Interviewer: A methionine on one strand of the target has several binder side chains gathered around it. The target is a KTSC domain-containing protein from Pseudomonadota, possibly just one domain of it, and the binder is a nanobody.

Target sequence: MMQAEATMWCDLIQTLGKSMDMIRVTSSAISAIGYDPASMRMKIQFVQGHTYDFCGVPSHVFQGLRDAGSQGRYYNDHIRDRYQC

Starting nanobody: EVQLVESGGGLVEAGGSLRLSCVASGLTLRTANLAWFRQVPGQEREFVSHISAIDGSTYYADSVKGRFTISRDNAKNAMYLQMNELKPDDTAVYYCAAFVPRRYATSSNPRGDFWGQGTQVTVSS

Structure prediction before any mutation:
Amino acid sequence: MMQAEATMWCDLIQTLGKSMDMIRVTSSAISAIGYDPASMRMKIQFVQGHTYDFCGVPSHVFQGLRDAGSQGRYYNDHIRDRYQC
Amino acid sequence: EVQLVESGGGLVEAGGSLRLSCVASGLTLRTANLAWFRQVPGQEREFVSHISAIDGSTYYADSVKGRFTISRDNAKNAMYLQMNELKPDDTAVYYCAAFVPRRYATSSNPRGDFWGQGTQVTVSS
């Protein structure tokens, strides 16, 4: 069925001038994700509330996470242990 | 202490070629995610090209695909950007970057994001 998530945009959450825009996702494990292409930094906020930083992430990896049918599975297959700073 | 030093920038005619070099000290590039970025004053830094630490695969921004080639020489601990068919729109300061993930960090290869100071590339029409 559908899925209308694609809610890529954080609700105008603005904290600091260099803050990363976070996108809420529908996932049992991940609550939000964000990416800064100018620094190749990615953040993943897990449902448990912790937010982890990932470094050197190519944009297509972030796009894959954003567009995945299962963000948790995509994380385990393509991100875990590869980019965490 | 980690340093990344870019070289090879300069003035070149449109249609010409340049090869940028990035030599690292205090850091082993073999196990880092590596990238080139560029920045024009007044604009945000723009991704140019990337080599993945895990499998060596390469990725390019659409604006440079087919014209630029990123490579790495592990013996020289260096990364390169071959830039062909240069256009005035390629004029920018070019930065090399190395991202050492926790997985590959050791006491002699610190984790983190490391950036060079940049080298100017100017393409005249």

How do they meet?

Designer: Every structure and binding effect here is computed, not measured. Numbering runs sequentially along each chain, not by an antibody scheme. That methionine is the target's Met40, contacted by the binder's Phe37, Phe47, His50 and Phe99. Beside it is the target's Arg41, while the binder's CDR3 loop also reaches the target's tail, Asp81 to Cys85. Each step mutates the parent, meaning the best design so far.

Interviewer: Take Asp113→Gln, in CDR3, where the aspartate forms a salt bridge with the target's Arg41. Tighter or looser than the parent?

Designer: Looser, by prediction, and the variant can't be placed reliably. Glutamine can hydrogen-bond but is neutral, so losing the charge pairing is the likely cost.

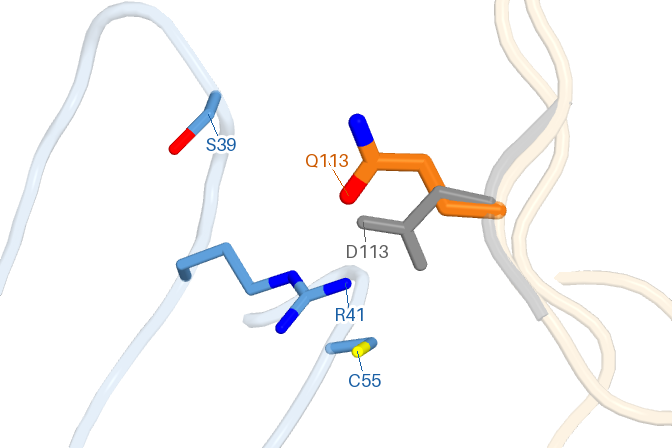
Asp113→Gln laid onto the parent's pose near Ser39, Arg41 and Cys55, with the old side chain gray, the new one orange and target residues blue. In every panel, a dashed line is a polar contact in that particular model; a bond that most other predictions lack is treated as absent in the text.

Interviewer: The binder's Phe99, also in CDR3, rests against the target's Met40, Cys55 and Gly56. Is binding worse or better with Phe99→Trp?

Designer: It's predicted to be worse, with an uncertain pose. Tryptophan is still aromatic, but its double ring may be too bulky for that spot.

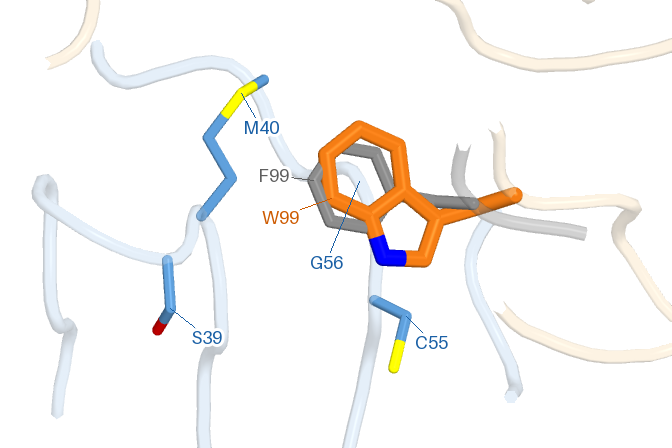
Phe99→Trp beside the target's Met40, Cys55 and Gly56.

Interviewer: Phe99→Tyr + Arg103→Tyr alters that same ring and a CDR3 arginine that hydrogen-bonds to the backbone of the target's Asp81. Does it bind less well?

Designer: Yes, less well in the prediction, and its placement is unclear. One mutation adds a hydroxyl to a largely nonpolar contact, and the other removes a positive charge near an acid. Either could be responsible.

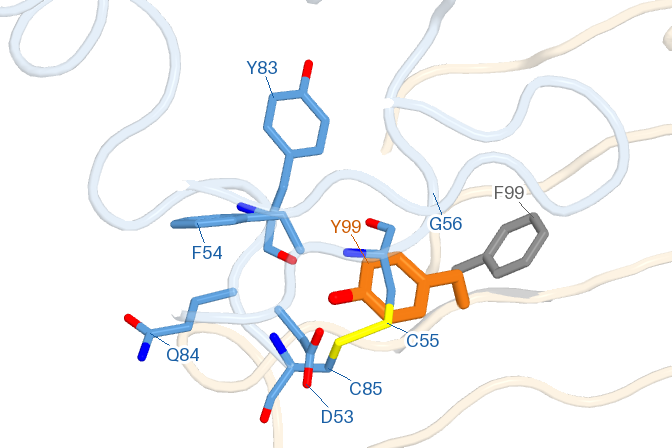
Phe99→Tyr laid onto the parent's pose near the target's Cys55, Gly56 and Tyr83.

Interviewer: The binder's Ile54, in CDR2, only grazes the target's Arg82. Does Ile54→Thr improve affinity?

Designer: No, predicted affinity drops, and no dependable pose emerges. Threonine is smaller and more polar, but so faint a contact doesn't explain the loss.

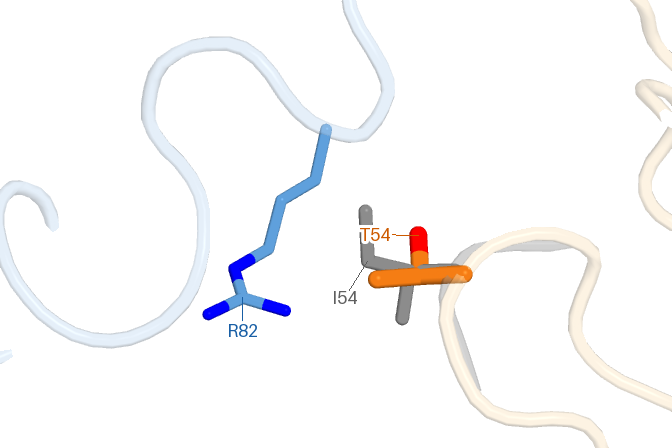
Ile54→Thr laid onto the parent's pose beside the target's Arg82.

Interviewer: The binder's Tyr59, in CDR2, lies against the target's Pro58 and His60 and hydrogen-bonds to that histidine. Asp113 has its bridge to Arg41. Tyr59→Phe + Asp113→Leu: good idea or bad?

Designer: Bad for predicted binding, which falls, and the pose is doubtful. Leucine can't pair with the arginine, which may be enough given the glutamine result. The missing tyrosine hydroxyl can't be judged separately.

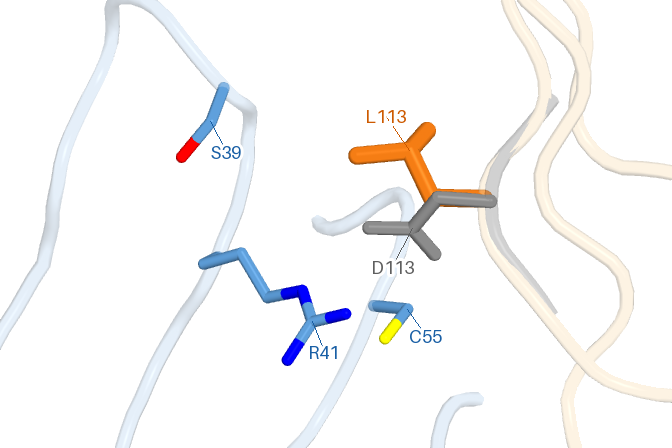
Asp113→Leu laid onto the parent's pose near the target's Ser39, Arg41 and Cys55.

Interviewer: Phe99→Asn replaces the ring on the target's Met40, Cys55 and Gly56 with a small amide. Tighter or looser?

Designer: Looser, as modelled, with no settled placement. Asparagine probably covers that surface poorly. Since tryptophan also loses, both size and nonpolar character seem to matter.

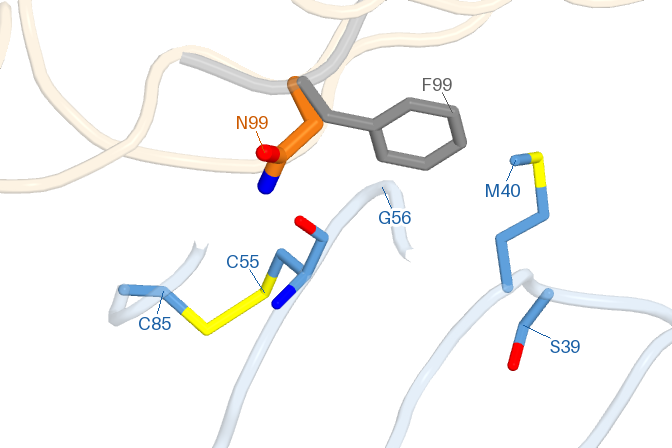
Phe99→Asn laid onto the parent's pose near the target's Met40, Cys55 and Gly56.

Interviewer: What about Tyr59→Met, swapping the ring at the target's Pro58 and His60 for a flexible chain? Worse or better?

Designer: Worse, the prediction says, and the new contacts can't be read with confidence. A long, mobile side chain may settle poorly there, but that's a guess.

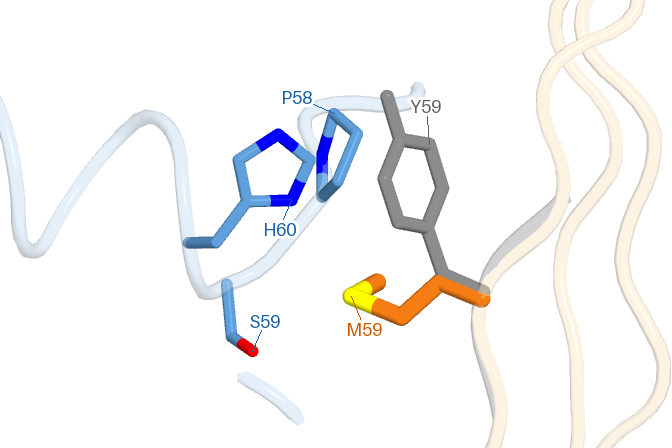
Tyr59→Met laid onto the parent's pose near the target's Pro58, Ser59 and His60.

Interviewer: In CDR3, Arg111 hydrogen-bonds to the backbone of the target's Cys85, and Asp113 pairs with its Arg41. Does Arg111→Ser + Asp113→Glu bind less well?

Designer: No, it's predicted to bind better, and it becomes the parent. Glu113 keeps the salt bridge, Ser111 makes no lasting contact, and the binder's Pro101 loses its packing against the target's Tyr83. Glutamate's extra reach may suit Arg41, or removing a nearby positive charge may help. The step can't separate the two.

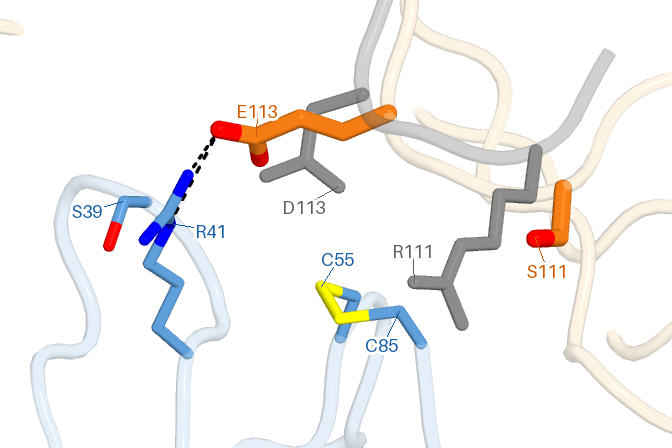
Arg111→Ser + Asp113→Glu with the target's Arg41, Cys55 and Cys85.

Interviewer: The binder's Asn33, in CDR1, sits against the target's Tyr83, and Phe99 covers the Met40 patch. Does Asn33→Asp + Phe99→Met raise affinity?

Designer: No, computed affinity drops sharply, and the pose is unreliable. Methionine is nonpolar but lacks a flat, rigid face, while aspartate brings a charge up to an aromatic ring. Both are plausible costs.

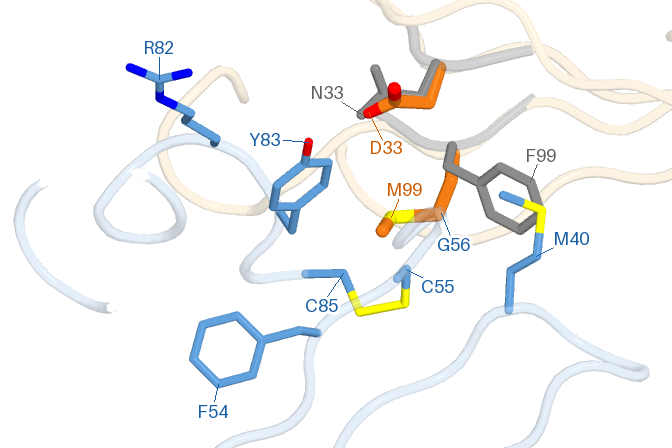
Asn33→Asp + Phe99→Met laid onto the parent's pose near the target's Met40, Cys55 and Tyr83.

Interviewer: The binder's His50, in CDR2, touches the target's Met40 and Pro58. Is His50→Lys a good idea or a bad one?

Designer: Bad, with a large predicted loss and no trustworthy placement. It trades a ring for a charged chain between nonpolar residues, which would probably be costly to bury.

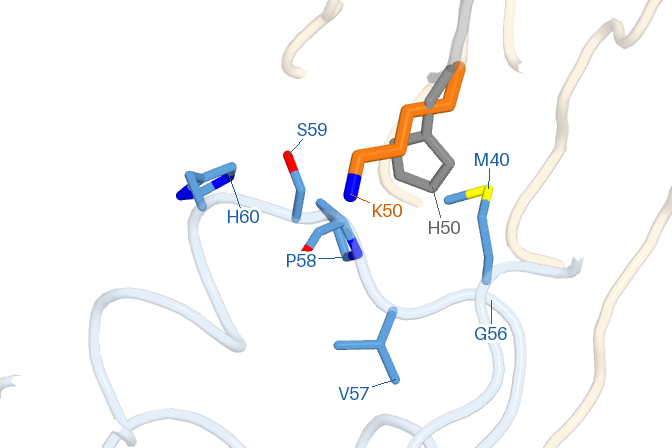
His50→Lys laid onto the parent's pose near the target's Met40, Gly56 and Pro58.

Interviewer: Asn33→Val + His50→Tyr changes the binder's contact with Tyr83 and its contact with Met40 and Pro58. Tighter or looser?

Designer: Much looser in the prediction, and the pose is unresolved. Tyrosine's hydroxyl may find no room or partner, or valine may disturb CDR1. Neither can be blamed alone, though both pairs that alter Asn33 fare badly.

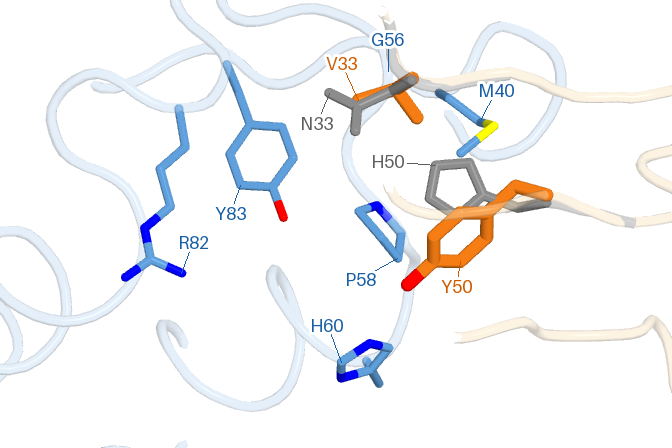
Asn33→Val + His50→Tyr laid onto the parent's pose near the target's Met40, Pro58 and Tyr83.

Interviewer: The parent's Glu113 holds the bridge to the target's Arg41. Worse or better with Glu113→Gln?

Designer: Far worse, by prediction, with no convincing pose. The comparison is informative because glutamine has nearly glutamate's size and shape. That points to the negative charge as the thing that matters.

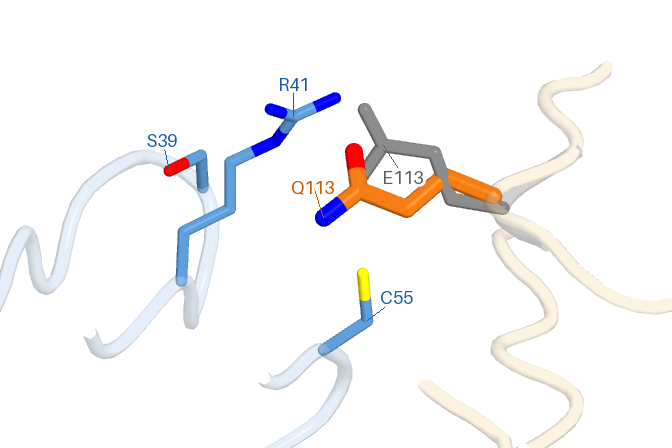
Glu113→Gln laid onto the parent's pose near the target's Ser39, Arg41 and Cys55.

Interviewer: The binder's Ala35, in CDR1, just brushes the target's Met40, which Phe99 also contacts. Does Ala35→Ser + Phe99→Thr bind less well?

Designer: Yes, much less well as computed, and the placement is uncertain. Both put hydroxyls near the methionine, and threonine is far smaller than phenylalanine. I suspect the lost ring, but serine's share is unknown.

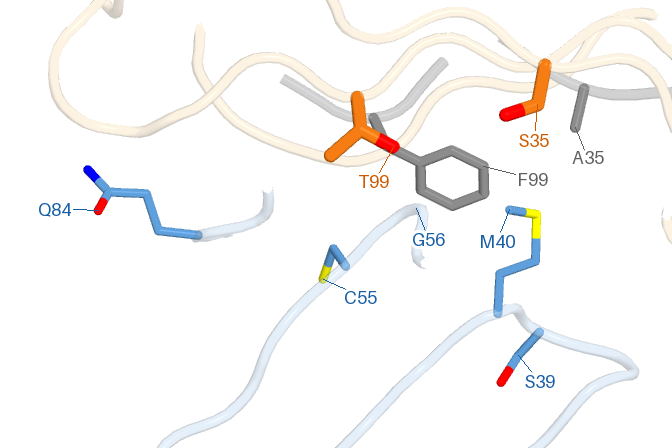
Ala35→Ser + Phe99→Thr beside the target's Met40, Cys55 and Gly56.

Interviewer: Thr31, in CDR1, has no persistent contact with the target, while His50 touches its Met40 and Pro58. Does Thr31→Arg + His50→Trp improve affinity?

Designer: Yes, predicted affinity improves, and this is the new parent. Trp50 keeps both packing contacts and adds a hydrogen bond to the backbone of the target's Gly56. The binder's Tyr59 shifts its hydrogen bond from the target's His60 to the target's Ser59. Tryptophan offers a broad nonpolar face with a ring NH donor, a combination lysine and tyrosine lack. That's the likelier explanation, since Arg31 still makes no regular contact, but neither mutation appears alone.

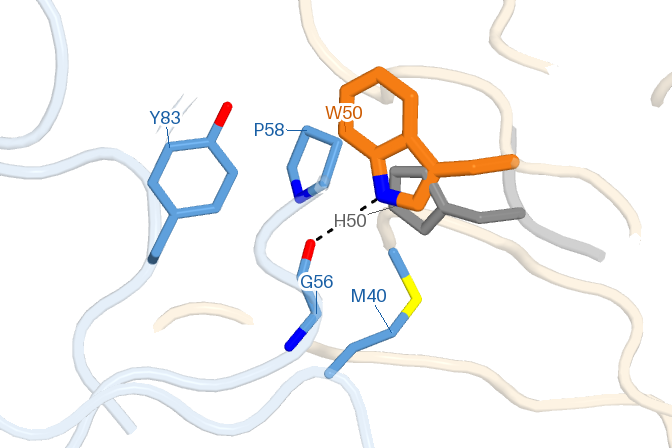
His50→Trp with the target's Met40, Gly56 and Pro58.

Interviewer: Tyr59→Leu removes the binder's hydrogen bond to the target's Ser59. Good idea or bad?

Designer: Neither, really. Predicted binding holds about steady, so the parent stays. Leu59 leans on the target's Pro58, and that nonpolar contact may offset the lost bond, or the bond may be worth little.

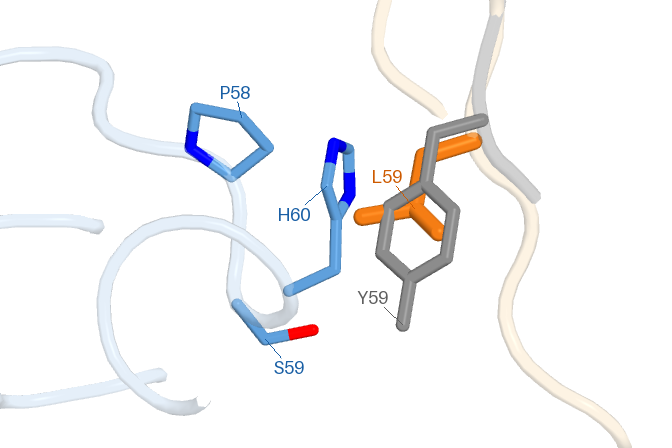
Tyr59→Leu beside the target's Pro58, Ser59 and His60.

Interviewer: Tyr59→Val gives up the same bond for a shorter side chain. Tighter or looser?

Designer: Tighter, as predicted, and it's carried forward. Val59 only skims the target's Pro58 and His60, while elsewhere the binder's Arg103 gains a salt bridge to the target's Asp81. A compact residue may let the binder seat itself differently, which would fit leucine being neutral and methionine losing in an earlier parent. The local contacts alone don't explain the gain.

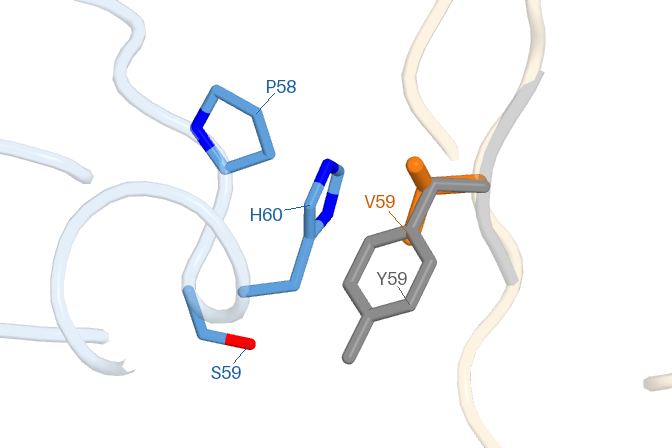
Tyr59→Val beside the target's Pro58, Ser59 and His60.

Interviewer: In this parent, Pro101 of CDR3 lies against the target's Arg82, and Phe99 is still on Met40, Cys55 and Gly56. Worse or better with Phe99→Met + Pro101→Glu?

Designer: Much worse in the prediction, without a reliable pose. Glutamate could in principle pair with the arginine, but replacing proline may loosen the loop. The phenyl ring is gone too, so the cause is ambiguous.

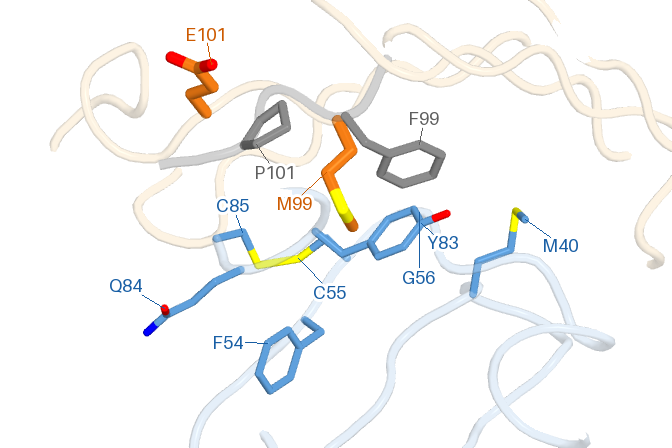
Phe99→Met + Pro101→Glu laid onto the parent's pose near the target's Met40, Cys55 and Tyr83.

Interviewer: Val59→Asn + Phe99→Leu changes the light touch on the target's Pro58 and His60, and the ring on the Met40 patch. Does it bind less well?

Designer: Yes, far less well by prediction, and its position is unclear. Leucine is hydrophobic but may not reproduce the ring's flat fit. A polar asparagine beside Pro58 could also contribute.

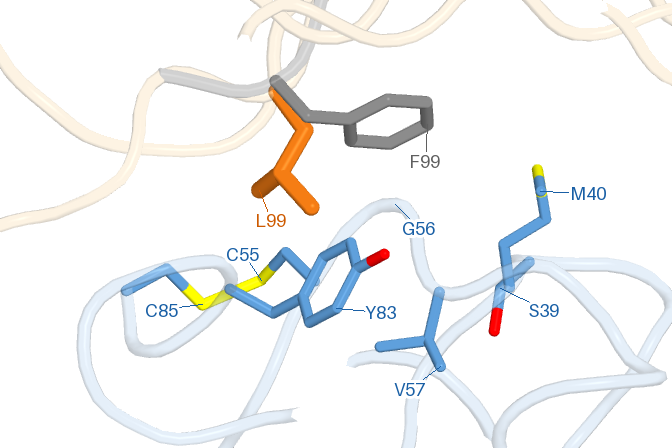
Phe99→Leu laid onto the parent's pose near the target's Met40, Cys55 and Gly56.

Interviewer: Which design comes out best overall?

Designer: The one carrying Thr31→Arg + His50→Trp + Tyr59→Val + Arg111→Ser + Asp113→Glu. It's predicted to bind far better than the starting nanobody, though the modelled interface is only moderately certain.

Final nanobody: EVQLVESGGGLVEAGGSLRLSCVASGLTLRRANLAWFRQVPGQEREFVSWISAIDGSTVYADSVKGRFTISRDNAKNAMYLQMNELKPDDTAVYYCAAFVPRRYATSSNPSGEFWGQGTQVTVSS

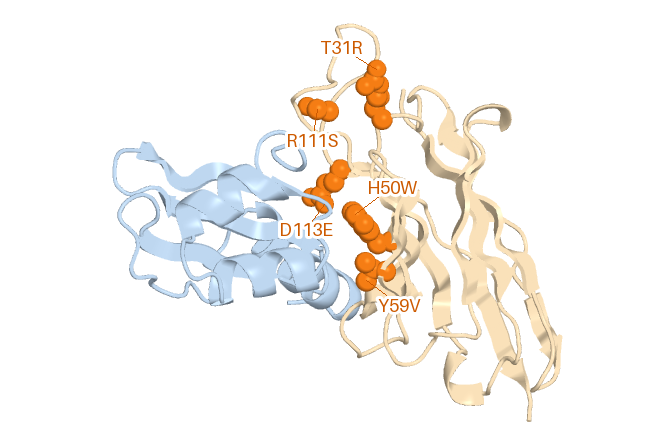
The final complex, with the target pale blue, the binder pale orange and side chains that differ from the start shown as orange spheres.

Interviewer: So what does this target want from a binder?

Designer: The predictions favor aromatic packing around its Met40, supplied by the binder's Phe37, Phe47, Trp50 and Phe99. Every variant replacing Phe99 loses, although only tryptophan and asparagine are tried alone. At binder position 50 they favor tryptophan, introduced alongside Arg31, which covers the target's Pro58 and bonds to its Gly56 backbone. They also favor an acid at 113 facing the target's Arg41, and compact, nonpolar valine at 59.

Along the target's tail, the binder's Ile54 and Pro101 meet Arg82, Arg103 pairs with Asp81, and Arg102 bonds backbone to backbone with Gln84 and rests on Cys85. The binder's Arg45 holds the backbone of the target's Ala38. Arg45, Arg102, Phe37 and Phe47 are never varied, so their importance is inferred from contacts alone.

The predictions argue against neutralizing position 113, replacing Phe99, or putting lysine at 50, threonine at 54 or methionine at 59. They don't demand that every hydrogen bond survive, since those made by the binder's Arg111 and Tyr59 both disappear as predicted binding improves.